# Mutating a nanobody against a nonstructural protein

Target, a nonstructural protein: MIYFIYAIYDRISGTYTEPHLEYNDGCAQRWFESILNGSKFRHSDFDLIQLGEYNVNTGALVPLKQKEVIMVGADNG

Starting nanobody, numbered sequentially: QVQLVESGGGSVQAGGSLRLSCAASGRTDSIKLMAWFRQAPGKERENVAVIRWKEDIPYYAESVKGRFTISRDNAKNTVYLQMNSLKPEDTAVYYCAAQKSRFGRLFRPESYDYWGQGTQVTVSS

All complexes described here were modeled, and every binding outcome is a prediction drawn from those models rather than a measurement.

## Step 1: Leu106 to Tyr

Mutating the binder's Leu106, in the CDR3 loop, to Tyr ranked worse, so the starting design remained the current lead. Like leucine, tyrosine lay against target Val69 and Val72 and paired with Val69 through the backbone. It added a hydrogen bond to the Val72 backbone, but binder Arg102 lost its own backbone pairing with Val72. The bulkier ring may have disturbed the loop's fit.

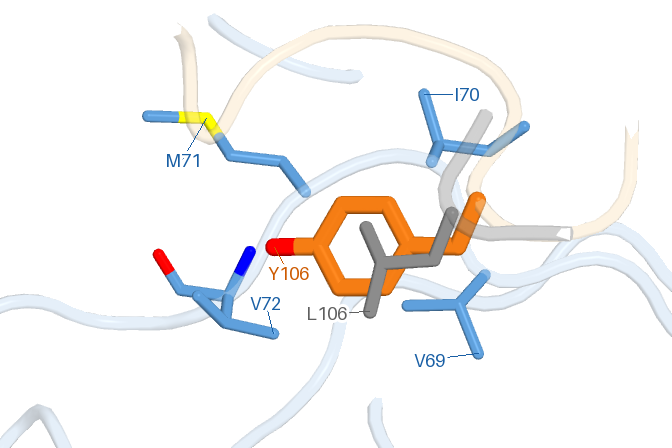
Leu106 to Tyr beside target Val69 and Val72, with the old side chain gray, the new one orange and target residues blue. These views use one predicted model apiece and draw its polar contacts as dashes; only those that persist from model to model count as bonds in the text.

## Step 2: Arg105 to Lys, Leu106 to Asp, Phe107 to Tyr, Arg108 to His

These CDR3 mutations together ranked far lower and were discarded. The model could not place the binder reliably. Previously, Arg105 and Arg108 had formed salt bridges with target Asp25 and Glu68, respectively, while Leu106 and Phe107 covered Val69. Aspartate against hydrophobic valines was a plausible liability, though no mutation was isolated.

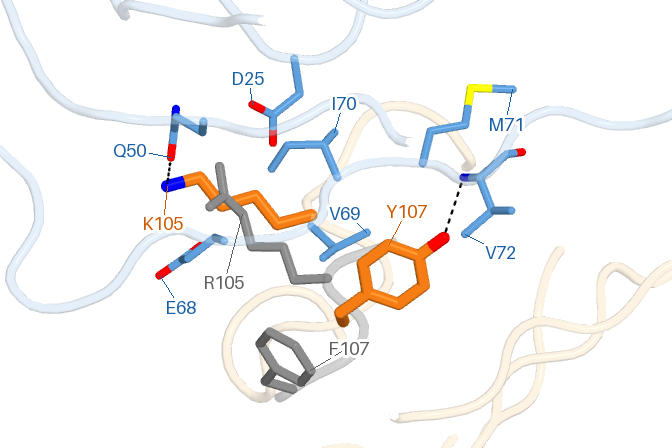
Arg105 to Lys and Phe107 to Tyr near target Asp25, Gln50, Glu68 and Val69.

## Step 3: Gln99 to Met, Arg105 to Lys

This CDR3 pair was predicted to bind better and became the current lead. Lys105 kept the salt bridge to target Asp25 and the contact with Ile70, gave up the hydrogen bond to Gln50, and settled against Glu68. The backbone of binder Phe107 gained a hydrogen bond to Glu68. Position 99 made no lasting target contact before or after, but its share of the gain could not be separated.

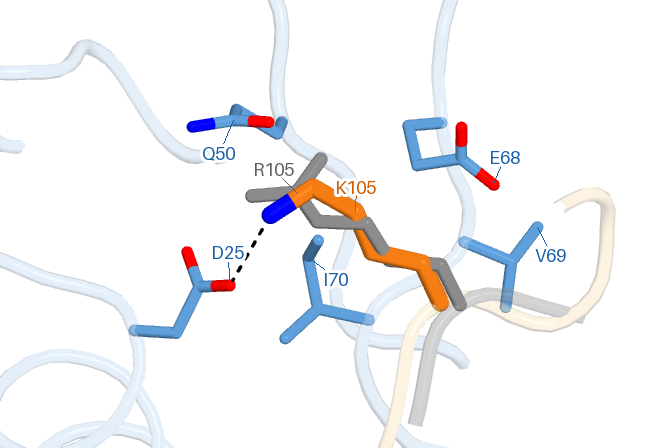
Arg105 to Lys among target Asp25, Gln50, Glu68 and Ile70.

## Step 4: Phe107 to Val, Arg108 to Glu

The calculation strongly disfavored this pair, and the current lead stood. No dependable complex emerged. Valine offered less surface than the ring that had covered target Glu68 and Val69, and glutamate put a negative charge where arginine had paired with Glu68. Either could have contributed.

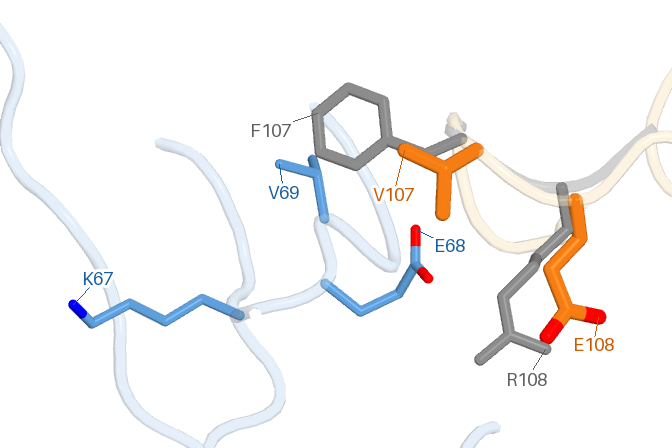
Phe107 to Val and Arg108 to Glu, overlaid on the earlier pose, near target Lys67, Glu68 and Val69.

## Step 5: Ile57 to Gln, Arg102 to Lys, Leu106 to Met, Phe107 to His

This variant ranked much worse and was dropped. In the current lead, Ile57 in CDR2 rested on target Arg11, while Arg102 bridged to Glu33 and gripped Val72, Ala74 and Gly77. Leu106 and Phe107 covered Val69. With the variant's placement uncertain, the damaging change could not be identified.

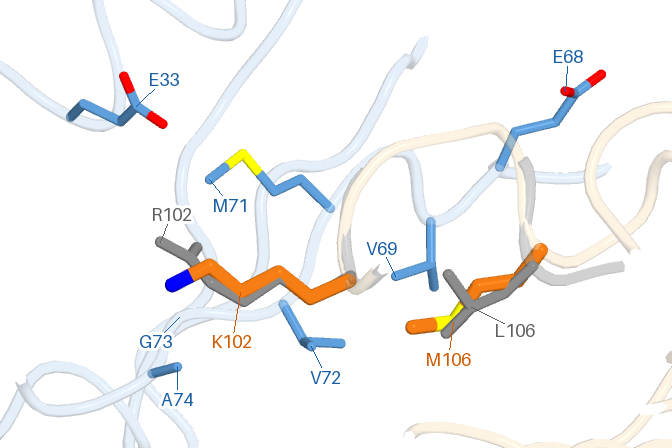
Arg102 to Lys and Leu106 to Met near target Glu33, Val69, Val72 and Ala74.

## Step 6: Arg52 to Glu, Tyr59 to Ser, Arg102 to Tyr, Phe107 to Ile

Predicted binding was far worse with these mutations, and none was kept. Glutamate might have complemented target Arg11, but no credible pose was found. Serine was probably too short to reproduce Tyr59's hydrogen bond to target Asp47, and tyrosine could not form Arg102's salt bridge to Glu33.

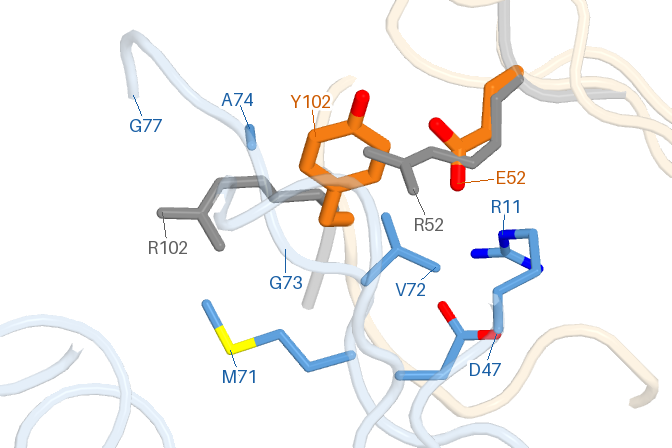
Arg102 to Tyr and Arg52 to Glu, overlaid on the earlier pose, near target Arg11, Asp47 and Val72.

## Step 7: Arg52 to Val

Valine at this CDR2 position ranked about the same and was not adopted. It preserved contact with target Val72 and removed a positive charge near Arg11, but lost the hydrogen bonds to the Ser44 and Gly73 backbones. Binder Arg102 exchanged its backbone pairing with Val72 for a hydrogen bond to Gly73, and binder Glu55 approached the like-charged target Asp75. Gains and losses may have canceled.

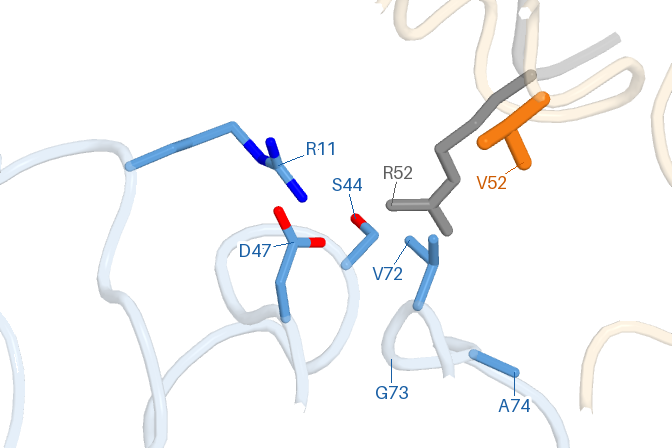
Arg52 to Val near target Arg11, Ser44, Val72 and Gly73.

## Step 8: Arg102 to Gly

The glycine variant ranked lower, leaving the current lead unchanged. Backbone pairing with target Val72 survived, but the Glu33 salt bridge and the other contacts with Val72, Ala74 and Gly77 disappeared. Binder Lys105 also traded its Asp25 salt bridge for a hydrogen bond to Gln50. The arginine side chain apparently supplied something that the backbone alone could not.

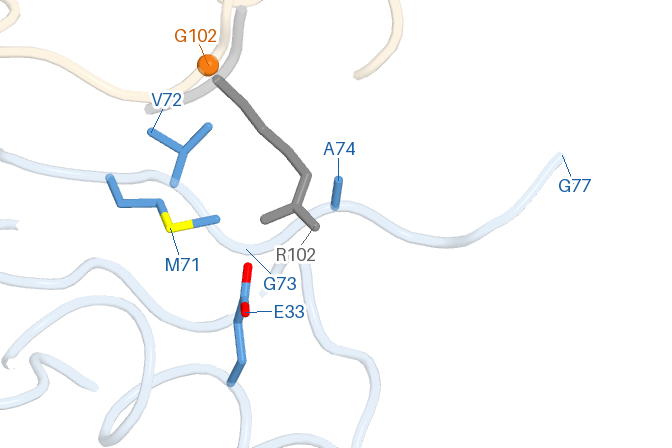
Arg102 to Gly near target Glu33, Val72, Ala74 and Gly77.

## Step 9: Lys32 to Glu, Phe107 to Tyr

The ranking was essentially unchanged by this pair, which was not carried forward. Position 32, in CDR1, had no persistent target contact with either charge. Tyr107 reproduced phenylalanine's contacts with target Glu68 and Val69, suggesting room for the added hydroxyl.

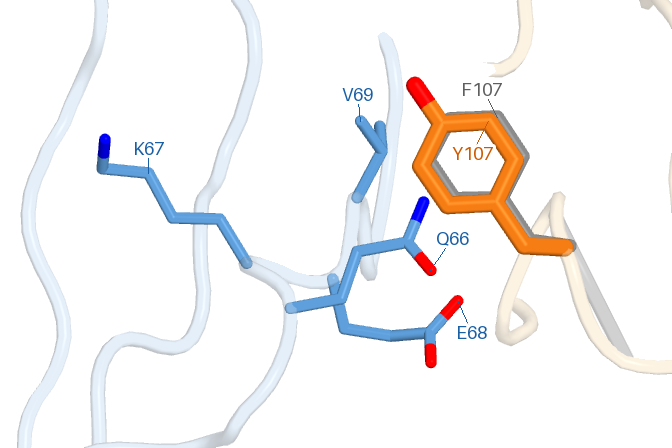
Phe107 to Tyr beside target Glu68 and Val69.

## Step 10: Arg108 to Gly

Glycine at 108 was favored by the calculation and joined the current lead. It only grazed target Glu68, so the salt bridge was gone. However, the backbone of binder Leu106 gained a hydrogen bond to Glu68, and Lys105 regained one to Gln50 while leaving Ile70. Removing the long side chain may have let Glu68 engage the loop's backbone more fully.

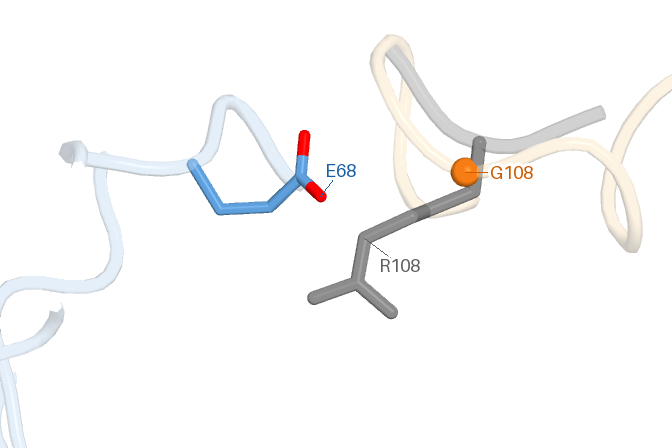
Arg108 to Gly beside target Glu68.

## Step 11: Lys54 to Leu, Ile57 to Tyr, Tyr59 to His, Lys105 to Asn

This combination ranked far below the current lead and was set aside, without a reliable pose. Lys54 had only brushed target Asn76, but Ile57 had rested on Arg11, and Tyr59 had hydrogen-bonded to Arg11 and Asp47. Neutral asparagine could not replace Lys105's salt bridge to Asp25. Several anchors were therefore at risk together.

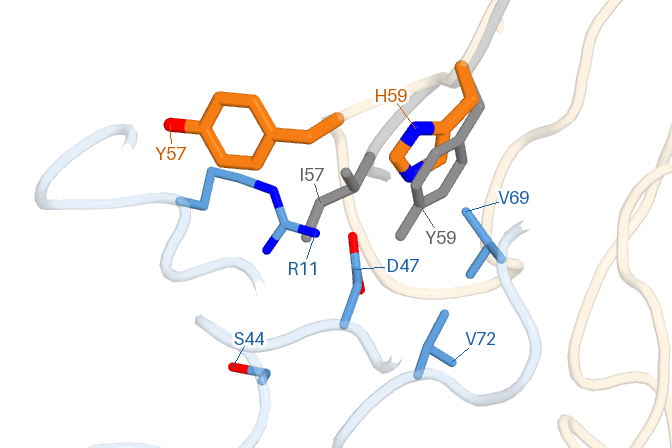
Tyr59 to His and Ile57 to Tyr, overlaid on the earlier pose, near target Arg11 and Asp47.

## Step 12: Tyr59 to Gly, Arg102 to Phe, Gly104 to Asp, Phe107 to Leu

The calculation heavily disfavored this set, which went no further. The binder's position became uncertain. Gly104 had paired with the backbone of target Ile70, where aspartate might crowd the strand or repel nearby Asp25. Removing Tyr59's ring and altering the side chains on target Val72 and Val69 offered other explanations.

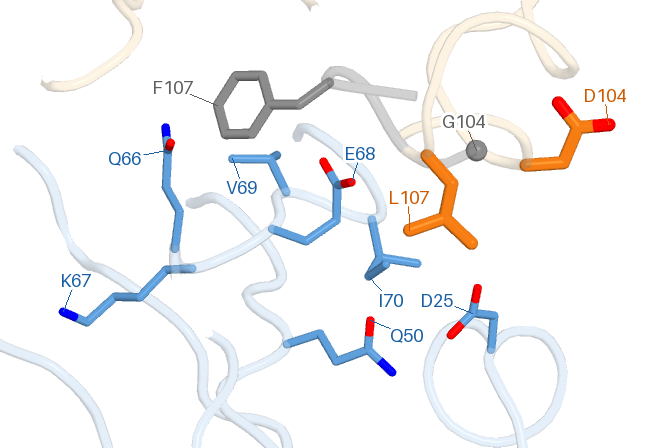
Phe107 to Leu and Gly104 to Asp, overlaid on the earlier pose, near target Asp25, Glu68, Val69 and Ile70.

## Step 13: Lys54 to Leu, Glu55 to Ala, Phe103 to Tyr, Phe107 to Ile

These mutations were predicted to make binding much worse and were not retained. No trustworthy complex resulted. Binder Lys54 and Glu55 had been peripheral, whereas Phe103 had nestled among target Asp25, Gln29, Ile70 and Met71. A hydroxyl might fit poorly there, or branched isoleucine at 107 might cover Lys67, Glu68 and Val69 less well than a ring.

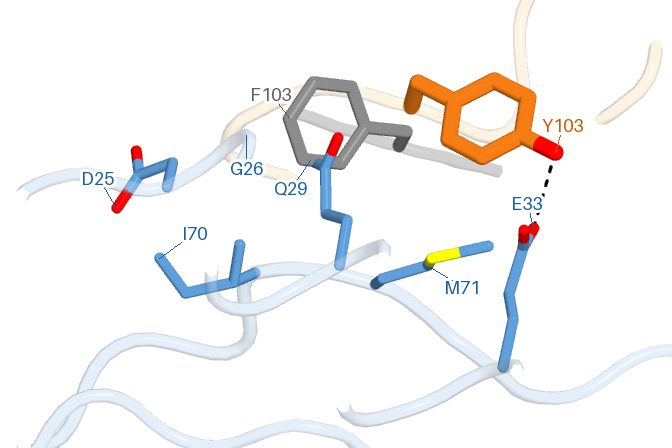
Phe103 to Tyr among target Asp25, Gln29, Ile70 and Met71.

## Step 14: Tyr59 to Ala, Phe103 to Leu, Gly104 to Glu, Leu106 to Glu

The variant carrying these mutations ranked far worse, and the current lead was kept. The model found no convincing placement. The rings that had met target Asp47 and Met71 were gone, and glutamates entered a loop facing acidic Asp25 and Glu68. Lost packing and charge repulsion were both plausible causes.

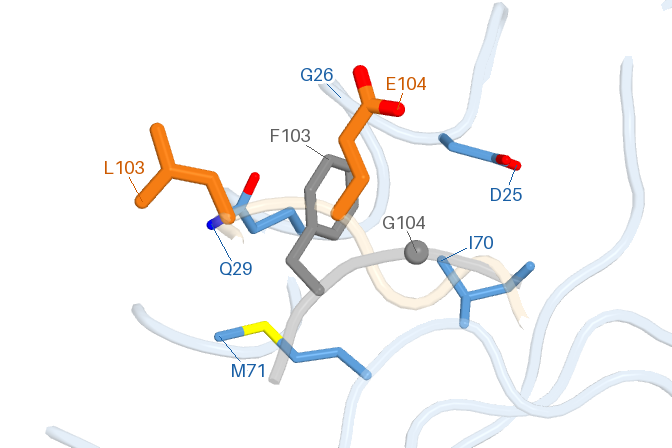
Phe103 to Leu and Gly104 to Glu, overlaid on the earlier pose, near target Asp25, Gln29, Ile70 and Met71.

## Step 15: Lys100 to Arg, Leu106 to Met, Phe107 to Tyr, Gly108 to Ala

Together these CDR3 mutations ranked higher, giving a new current lead. Met106 and Tyr107 preserved the backbone hydrogen bonds and contact with target Val69, although position 107 no longer reached Lys67. Ala108 only skimmed Glu68, and position 100 still lacked a stable target contact. Binder Arg102 gained contact with Met71, while Tyr59 left Val69. These small shifts did not clearly explain the gain or single out a mutation.

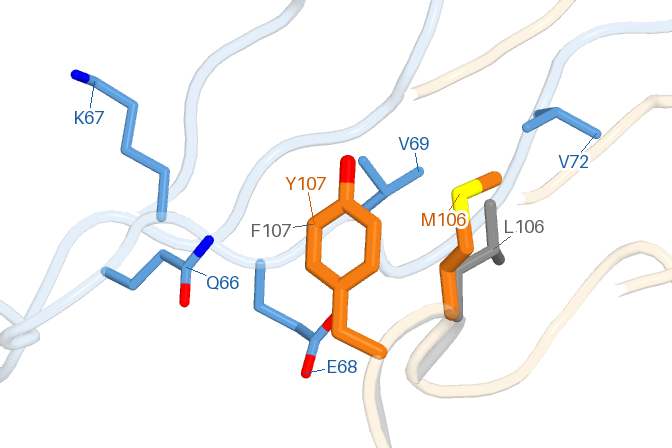
Phe107 to Tyr and Leu106 to Met near target Glu68, Val69 and Val72.

## Step 16: Glu55 to Phe, Tyr59 to Gln

This CDR2 pair ranked far lower and was dropped, with no reliable pose. Glu55 had lightly touched target Ser44 and Ala74, whereas Tyr59 had hydrogen-bonded to Arg11 and Asp47. Glutamine may have lacked tyrosine's reach and rigidity, although the added bulk at 55 could also have interfered.

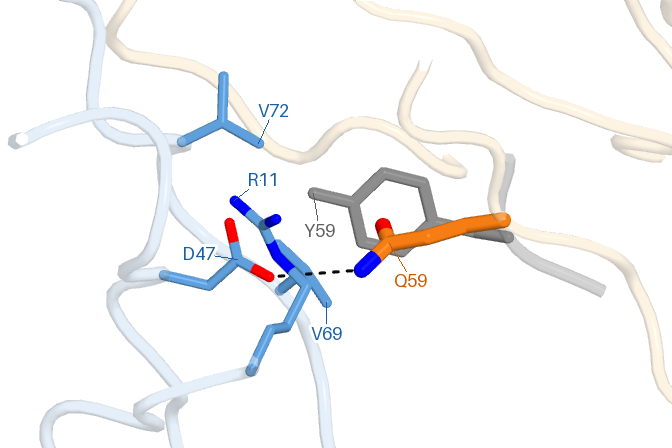
Tyr59 to Gln near target Arg11 and Asp47.

## The resulting design

The best design came from step 15. It ranked far above the start and had a confidently modeled interface, carrying Gln99 to Met, Lys100 to Arg, Arg105 to Lys, Leu106 to Met, Phe107 to Tyr and Arg108 to Ala.

Final nanobody: QVQLVESGGGSVQAGGSLRLSCAASGRTDSIKLMAWFRQAPGKERENVAVIRWKEDIPYYAESVKGRFTISRDNAKNTVYLQMNSLKPEDTAVYYCAAMRSRFGKMYAPESYDYWGQGTQVTVSS

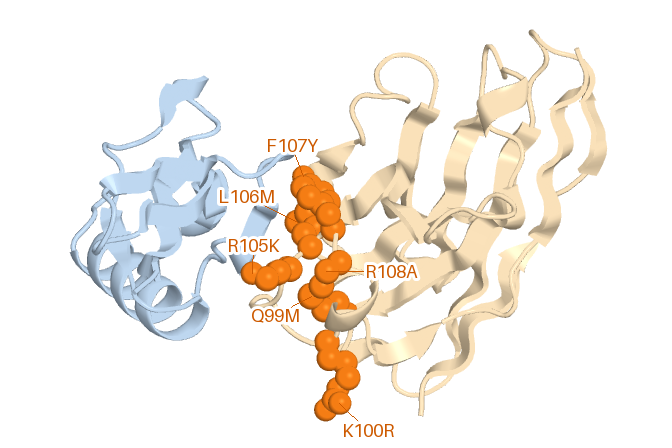
The final complex, with the target pale blue, the binder pale orange and side chains that differ from the start as orange spheres.

## What the predictions favor

The predictions favor a CDR3 that runs along the target strand from Glu68 to Val72, bonding through the backbones of binder positions 102, 104, 106 and 107. The preferred side chains were arginine at 102 over target Val72 and Ala74, lysine at 105 opposite Asp25, and leucine or methionine at 106 against Val69. Phenylalanine or tyrosine suited 107, and a small residue at 108 was preferable to arginine and its salt bridge.

Binder Phe103, against target Gln29 and Met71, Gly104, against Ile70, and Tyr59, between Arg11 and Asp47, appear worth preserving. Every variant that changed them ranked far worse, though always with other mutations present. Position 52 tolerated valine.

The calculations argue against glycine at 102 and tyrosine at 106. More tentatively, since these appeared only in combinations, they discourage acidic residues at 104, 106 and 108 and the loss of the aromatic ring at 107.